This document concerns the CHY-type domain-containing protein as a binding target.

Target sequence: MTSPELPAGERPAADRPAAGRPSVTVFGATVDDQTRCVHYRGPLDVVAIRFYCCGEFYPCFRCHADAADHALSVWPRELFDAHALLCGVCRSTLSIAEYQSSDACPSCGTAFNPGCSLHYPLYFGD

Starting binder, the first baseline: QLYGVSKAPFEMVVRIYVRFLRLSEEEARRRLERFARDGVSDEEFVRRALDNFEGSEEQRERFKEIAEYPQ

Folding the sequences together gives this model.
């Protein structure tokens, strides 16, 4: 049995938002597809972090610490060109250097929580 | 879990000690394990770490902010 997928199946791909945006798995206690979690549910809590110790994306430090069976470590400064941040709104990744230089997504312009700089010591070396 | 203290608060304070006090990770952990050893709660551990924090008043206030508004 097939039903036409009204918005998706009836239009040329050029008329729709880009499908095939990379699917990045975000671990932890997420509560929506924009990477909010049980710990941080605000409208600007739309960033997930790739942890240096395991390479996995989590919505926050607590989500990672609760799941981790390994010692936590932080990104060394020489690796700040690594794409260790995921924008939950547009699902593009950005580098640590890009994240620290602005409080908005470089791809889609959505605002990130401006208090994020307070927590940089939890993820990134100096 | 370390001595009854949850991993998240312990690791958070390790990062703060390393970053603000410029300690090696091993030295920070050694100091902080002493605050965790008596089977204290997460809150008591953080309080002990804050009370014994040897950084500037500005760094102490940032420690408090991180602990109250953890990521």
């Amino acid at each position: 049995m097939t039903s036409p997928e009204l918005p998706a199946g009836e239009r040329p791909a050029a008329d729709r938002p880009a499908a095939g945006r990379p699917s990045v798995t975000v671990f932890g206690a997420t509560v929506d597809d924009q990477t909010r979690c049980v710990h941080y549910r605000g409208p600007l809590d739309v960033v997930a972090i790739r942890f240096y110790c395991c390479g996995e994306f989590y919505p926050c430090f607590r989500c990672h610490a609760d799941a981790a069976d390994h010692a936590l470590s932080v990104w060394p400064r020489e690796l700040f060109d690594a794409h260790a941040l995921l924008c939950g709104v547009c699902r593009s990744t950005l580098s640590i250097a890009e994240y620290q230089s602005s409080d908005a997504c470089p791809s889609c312009g959505t605002a990130f929580n401006p208090g994020c700089s307070l927590h940089y010591p939890l993820y990134f070396g100096d | 879990q370390l001595y009854g203290v949850s991993k998240a608060p312990f690791e958070m304070v390790v990062r703060i000690y390393v970053r603000f006090l410029r300690l090696s990770e091993e030295e920070a952990r050694r100091r902080l394990e002493r605050f965790a050893r008596d089977g204290v709660s997460d809150e008591e551990f953080v309080r002990r770490a804050l009370d014994n924090f040897e950084g500037s008043e500005e760094q102490r206030e940032r420690f408090k902010e991180i602990a109250e508004y953890p990521q």

Every structure and every binding outcome described here is a computer prediction; nothing has been measured in a laboratory.

Characterise the predicted binding outcome of P70I, a substitution in the loop at the binder's C-terminal end. Impaired binding, by prediction, so the starting design remains the baseline. There, the binder's Pro70 makes a hydrogen bond through its own backbone to the target's Tyr40 and rests against the target's Arg62. In the mutant, Ile70 has no lasting contact with the target, and the whole binder docks differently. Isoleucine lacks proline's rigid ring, which may be why the loop no longer holds its place.

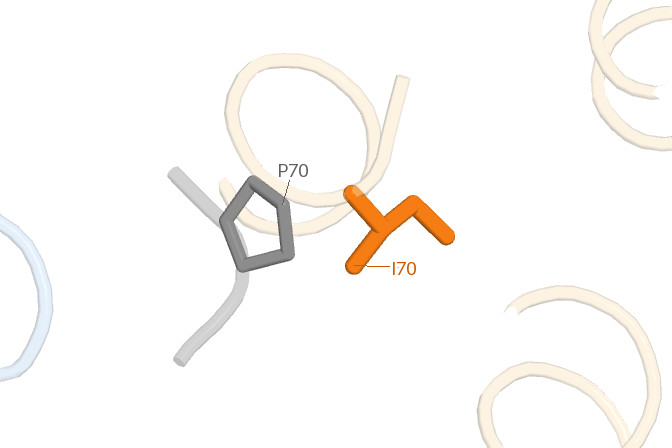
P70I in close-up, with the old side chain gray and the new one orange, the old binder laid onto the new pose, and no target residue close enough to be drawn. Each close-up shows one of several predicted models, with close polar atoms joined by dashes; the text counts only contacts that most of the models share.

Does A8E/R19V, a pair of substitutions on helix 1, weaken predicted binding? Yes, it does, and by a large margin, so the baseline stands. Ala8 sits against the target's Arg62. Arg19 touches Pro121 and Asp126, forms a salt bridge with Asp126 and hydrogen-bonds to the backbone of Phe124. The mutant has no dependable predicted placement, so its new contacts cannot be read. Valine cannot replace arginine's charge, which probably hurts, but the pair alone does not show how the damage is shared.

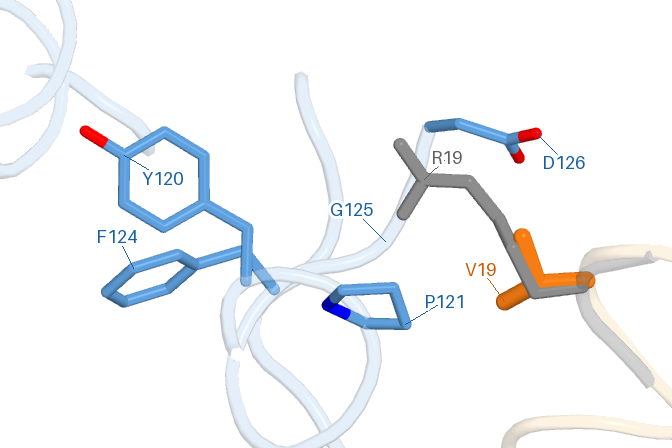
R19V from the double mutant, laid onto the earlier design's pose, with the target's Tyr120, Pro121, Phe124, Gly125 and Asp126.

Is the I66W variant, altered on helix 4, predicted to be the better binder here? No, it is predicted to be far worse, and the baseline is kept. Ile66 lies against the target's Leu118, one greasy side chain on another. Tryptophan is greasy too, but much larger, and the model finds no reliable way to dock the mutant. The likeliest reading is that the site lacks room for the extra bulk.

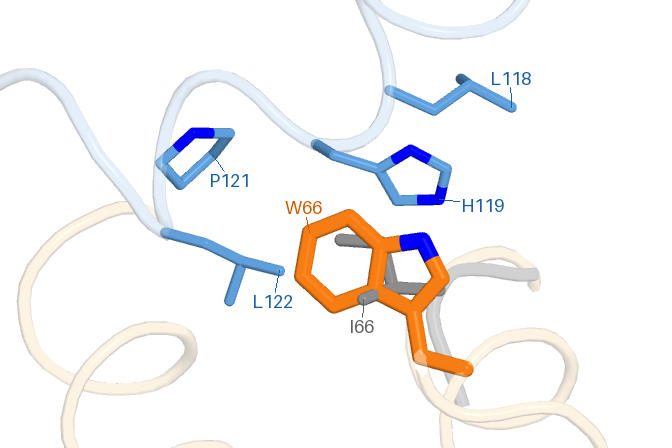
I66W in close-up, with the target's Leu118, His119, Pro121 and Leu122.

I would like to ask, if you don't mind, whether M12D, in the middle of helix 1, is bad news for the predicted binding of the binder. Yes, it's very bad news, and the baseline does not change. Met12 nestles against the target's Phe61 and Leu122, both hydrophobic. With Asp12 the predicted complex loses any trustworthy arrangement. A negative charge gains nothing from such greasy neighbours, which plausibly accounts for the loss.

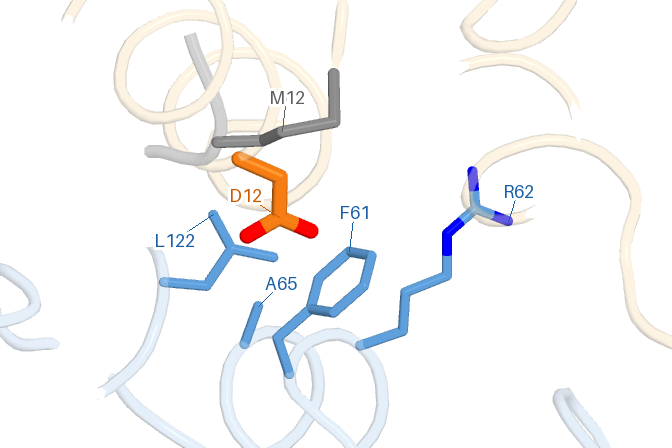
M12D in close-up, with the target's Phe61, Arg62, Ala65 and Leu122.

Characterise the predicted binding outcome of R19V as a single substitution. Impaired binding, though less severely than for the A8E/R19V pair, and the baseline remains in place. Val19 still touches the target's Pro121 but gives up Asp126 and the hydrogen bond to the backbone of Phe124. The binder's Arg22 also loses its salt bridge with Asp126, and Gln71 its hydrogen bond to His119. Arg15 gains a hydrogen bond to the backbone of Pro121, apparently too little to compensate for the lost charge pairing.

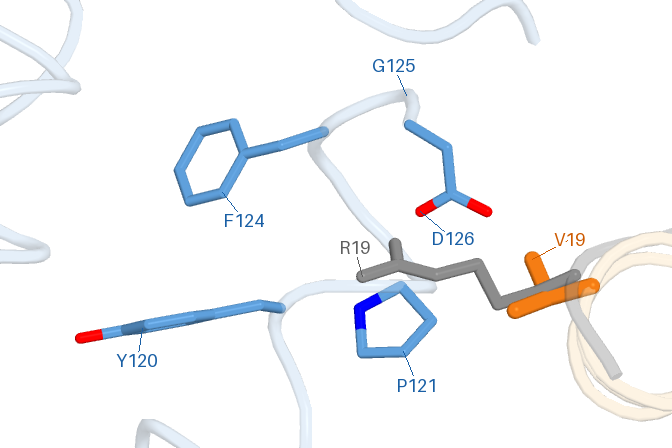
R19V in close-up, with the target's Tyr120, Pro121, Phe124, Gly125 and Asp126.

Does R19I/P70K weaken predicted binding? Yes, it does, heavily, so the baseline is still the starting design. The substitutions remove Arg19, with its salt bridge to the target's Asp126, and Pro70, which lies against Arg62. No believable docked arrangement emerges for the mutant. Isoleucine cannot pair with Asp126, and lysine brings a positive charge towards the positive Arg62; either could contribute, and this pair cannot separate them.

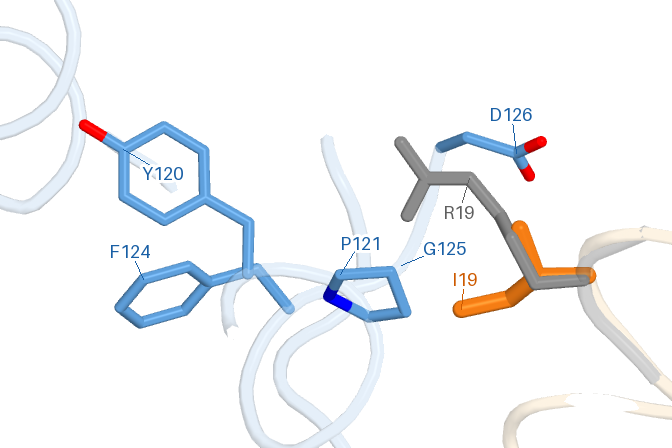
R19I from the double mutant, laid onto the earlier design's pose, with the target's Tyr120, Pro121, Phe124, Gly125 and Asp126.

Is the R19Y variant predicted to be the better binder here? Yes, it is predicted better, and it becomes the new baseline. Tyr19 gives up arginine's salt bridge with the target's Asp126 and its hydrogen bond to the backbone of Phe124, yet stays against both Pro121 and Asp126. Elsewhere, Arg15 gains a hydrogen bond to the backbone of Pro121, while Gln71 trades its hydrogen bond to His119 for contact with Tyr40. An aromatic ring suits a proline surface, which may outweigh the lost charge pairing.

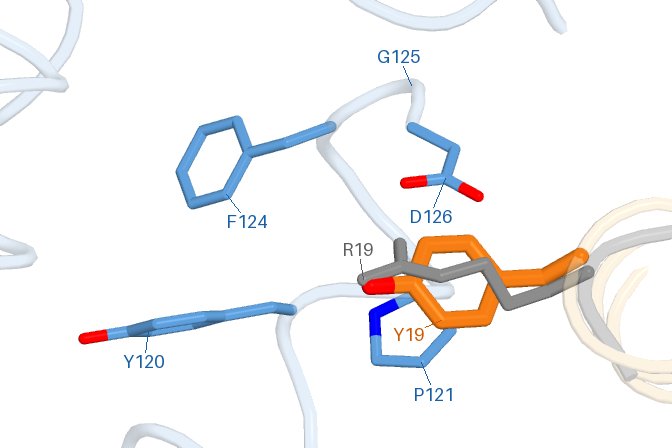
R19Y in close-up, with the target's Tyr120, Pro121, Phe124, Gly125 and Asp126.

I would like to ask, if you don't mind, whether E25Q/E65K is bad news for the predicted binding of the binder. No, it's good news, and the double mutant is carried forward as the baseline. On helix 2, residue 25 only grazes the target's Leu72 before and after. On helix 4, residue 65 stays against Leu118 as glutamate or lysine. The one new contact is made by the binder's Glu11, which now reaches Leu72. That may help, but the contacts do not say which substitution matters.

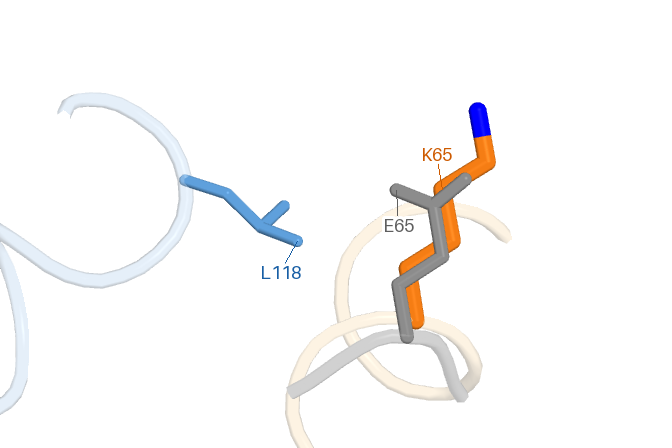
E65K from the double mutant, with the target's Leu118.

Characterise the predicted binding outcome of Y19I. Severely impaired binding, so the baseline keeps Tyr19. That tyrosine lies against the target's Pro121 and Asp126. With isoleucine, the prediction offers no docking pose worth trusting. Isoleucine is hydrophobic but has neither an aromatic ring nor a polar group to offer beside Asp126, a probable reason for the drop.

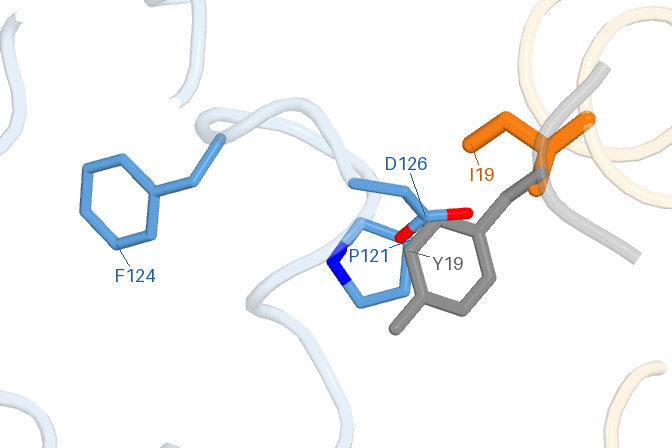
Y19I in close-up, with the target's Pro121, Phe124 and Asp126.

Does Y19T/K65F weaken predicted binding? Yes, it does, by a wide margin, and the baseline is retained. Tyr19 covers the target's Pro121 and Asp126, while Lys65 lies along Leu118. The mutant's position on the target cannot be predicted with any assurance. Threonine is much smaller than tyrosine and probably covers less of the surface, but the share belonging to each substitution is unresolved here.

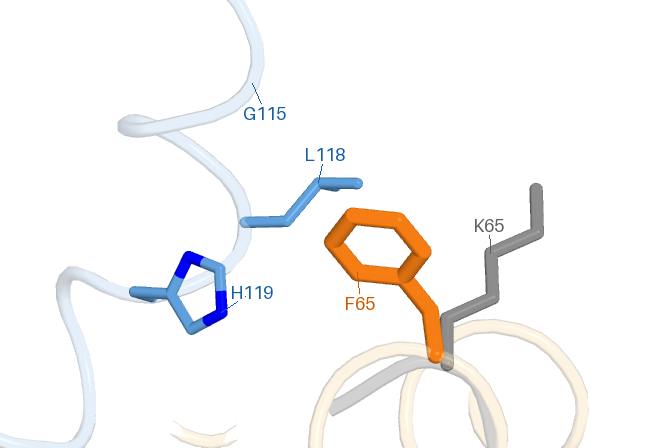
K65F from the double mutant, with the target's Gly115, Leu118 and His119.

Is the Q71E variant, changed at the binder's last residue, predicted to be the better binder here? No, it is predicted to be comparable, and the baseline is left as it was. Gln71 touches the target's Tyr40 and His119 and makes backbone hydrogen bonds with Phe61 and Tyr123. Glu71 keeps no steady contact, the binder shifts, and contacts from Glu11, Ile66 and Tyr69 also disappear. In return, the binder's Glu68 forms a hydrogen bond to Tyr40 and a salt bridge with Arg62, which may balance the losses.

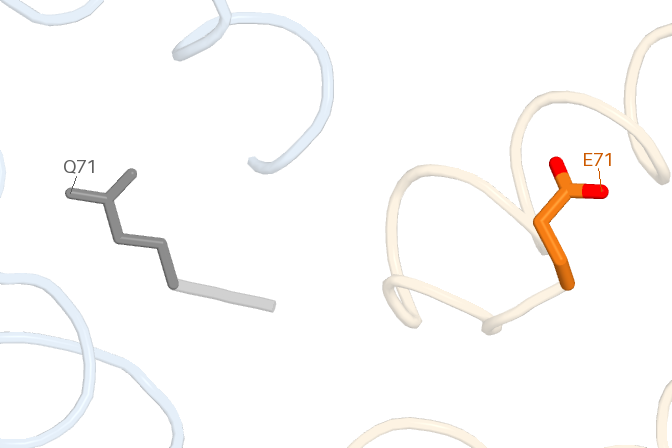
Q71E in close-up, the old binder laid onto the new pose, with no target residue close enough to be drawn.

I would like to ask, if you don't mind, whether Y19R/Q71E is bad news for the predicted binding of the binder. It's neither good nor bad, and the baseline stays. Arg19 lies against the target's Pro121 and Asp126, with a salt bridge to Asp126 and a hydrogen bond to the backbone of Phe124. Glu71 has no steady contact, and contacts from Arg15, Tyr69 and Pro70 are lost. The charge pairing at Asp126 perhaps offsets those losses.

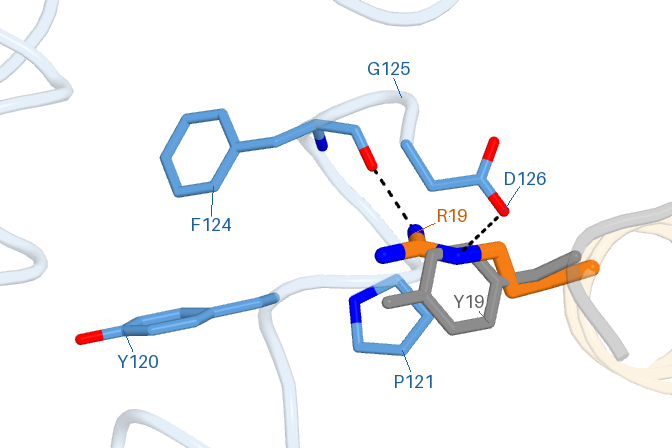
Y19R from the double mutant, with the target's Tyr120, Pro121, Phe124, Gly125 and Asp126.

Characterise the predicted binding outcome of K65F alone. Severely impaired binding, so Lys65 stays in the baseline. Phe65 keeps the contact with the target's Leu118 and adds His119, which the neighbouring Ile66 now touches as well. On contacts alone this looks like a gain, so they do not explain the poor prediction.

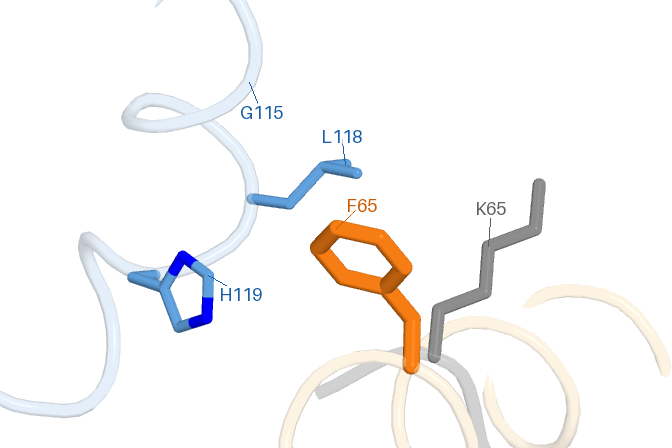
K65F in close-up, with the target's Gly115, Leu118 and His119.

Does Q25M, on helix 2, weaken predicted binding? Yes, it does, strongly, and the baseline holds. Residue 25 merely grazes the target's Leu72 either way. The visible losses are on helix 1: Glu11 leaves Leu72, while Met12 and Arg15 leave Leu122. Exchanging a polar side chain for a greasy one may disturb how the binder sits, since the direct contact scarcely changes.

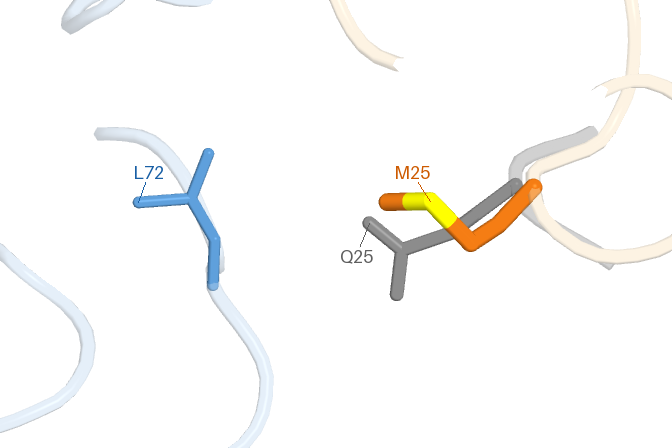
Q25M in close-up, with the target's Leu72.

Is the M12S variant predicted to be the better binder here? No, it is predicted to be far worse, and Met12 remains in the baseline. Methionine lies firmly against the target's Phe61 and Leu122; serine makes only marginal contact with either. Gln71 also loses its contact with Tyr40 and its backbone hydrogen bond to Tyr123. Serine is small and polar, so it probably leaves this hydrophobic patch poorly covered.

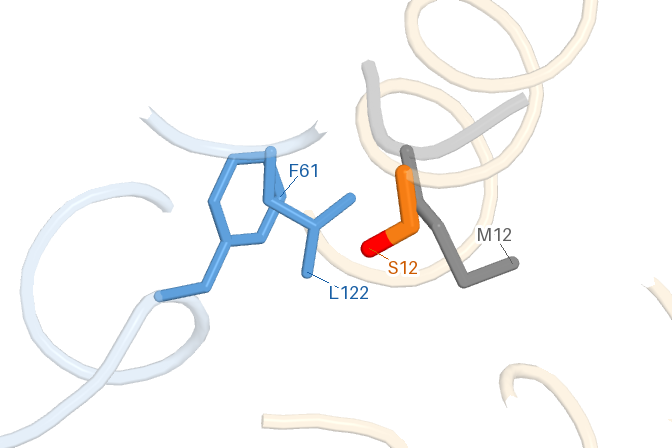
M12S in close-up, with the target's Phe61 and Leu122.

I would like to ask, if you don't mind, whether E11R/R62Y is bad news for the predicted binding of the binder. Yes, it's very bad news, and the baseline is unchanged. Glu11, on helix 1, lies against the target's Phe61 and Leu72; the binder's own Arg62, on helix 4, has only slight contact with Leu118. The mutant yields no pose firm enough to interpret. Reversing the charge at position 11 may contribute, but the two effects cannot be separated.

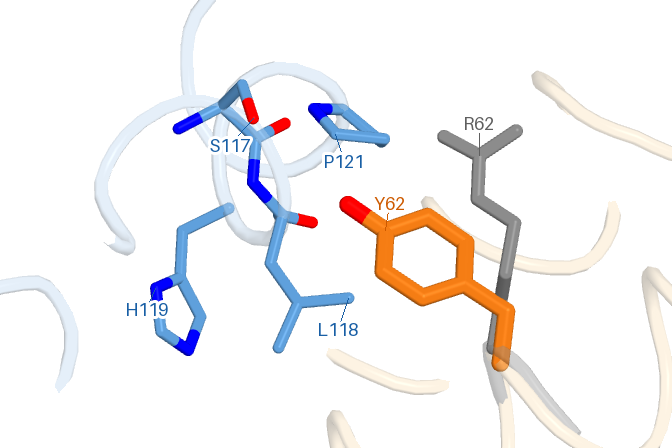
R62Y from the double mutant, laid onto the earlier design's pose, with the target's Ser117, Leu118, His119 and Pro121.

Characterise the predicted binding outcome of R29S, on helix 2. Improved binding, and the mutant becomes the baseline. Neither Arg29 nor Ser29 has a steady contact with the target, so the contacts leave this gain unexplained.

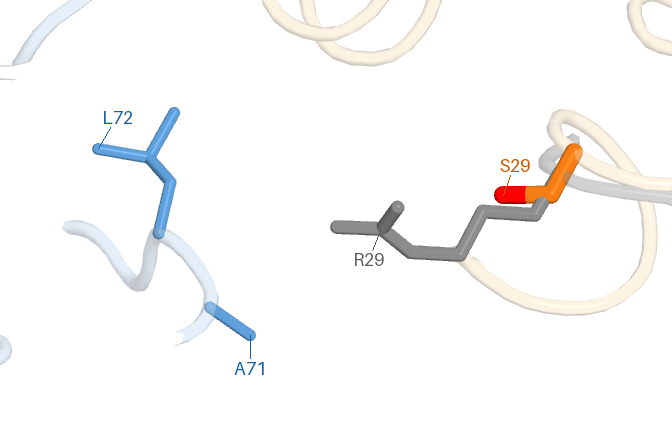
R29S in close-up, with the target's Ala71 and Leu72.

The overall best design carries R19Y/E25Q/R29S/E65K and is predicted to bind far better than the starting one: QLYGVSKAPFEMVVRIYVYFLRLSQEEASRRLERFARDGVSDEEFVRRALDNFEGSEEQRERFKKIAEYPQ

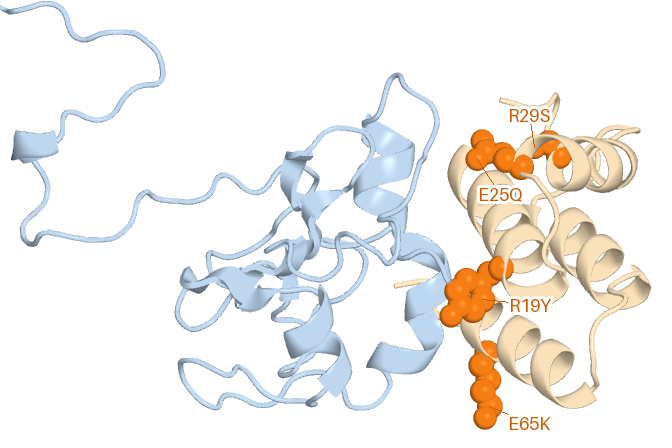
The whole final complex, with the target pale blue, the binder pale orange, and the side chains that differ from the start shown as orange spheres.

What, then, does this target want from a binder? The predictions favor a helix 1 that covers the target's Phe61, Leu72, Pro121 and Leu122. Position 12 needs a sizeable hydrophobic side chain such as methionine; aspartate and serine both fare badly. Position 19 favors tyrosine against Pro121 and Asp126. Arginine is a workable alternative, coming out level when paired with Q71E, whereas valine and isoleucine each do worse alone. Arg15 and Arg22 add polar contacts with Pro121 and Asp126, though neither is tested directly. Keeping Ala8 and Glu11 looks prudent, but both were changed only alongside other residues.

On helix 4, isoleucine at 66 suits Leu118 and tryptophan does not. Lysine at 65 is a sound choice and phenylalanine a poor one, even though it makes more contact. In the C-terminal loop, proline at 70 is preferred to isoleucine, while position 71 tolerates glutamate. On helix 2, methionine at 25 is best avoided, and serine at 29 helps for reasons the contacts do not reveal.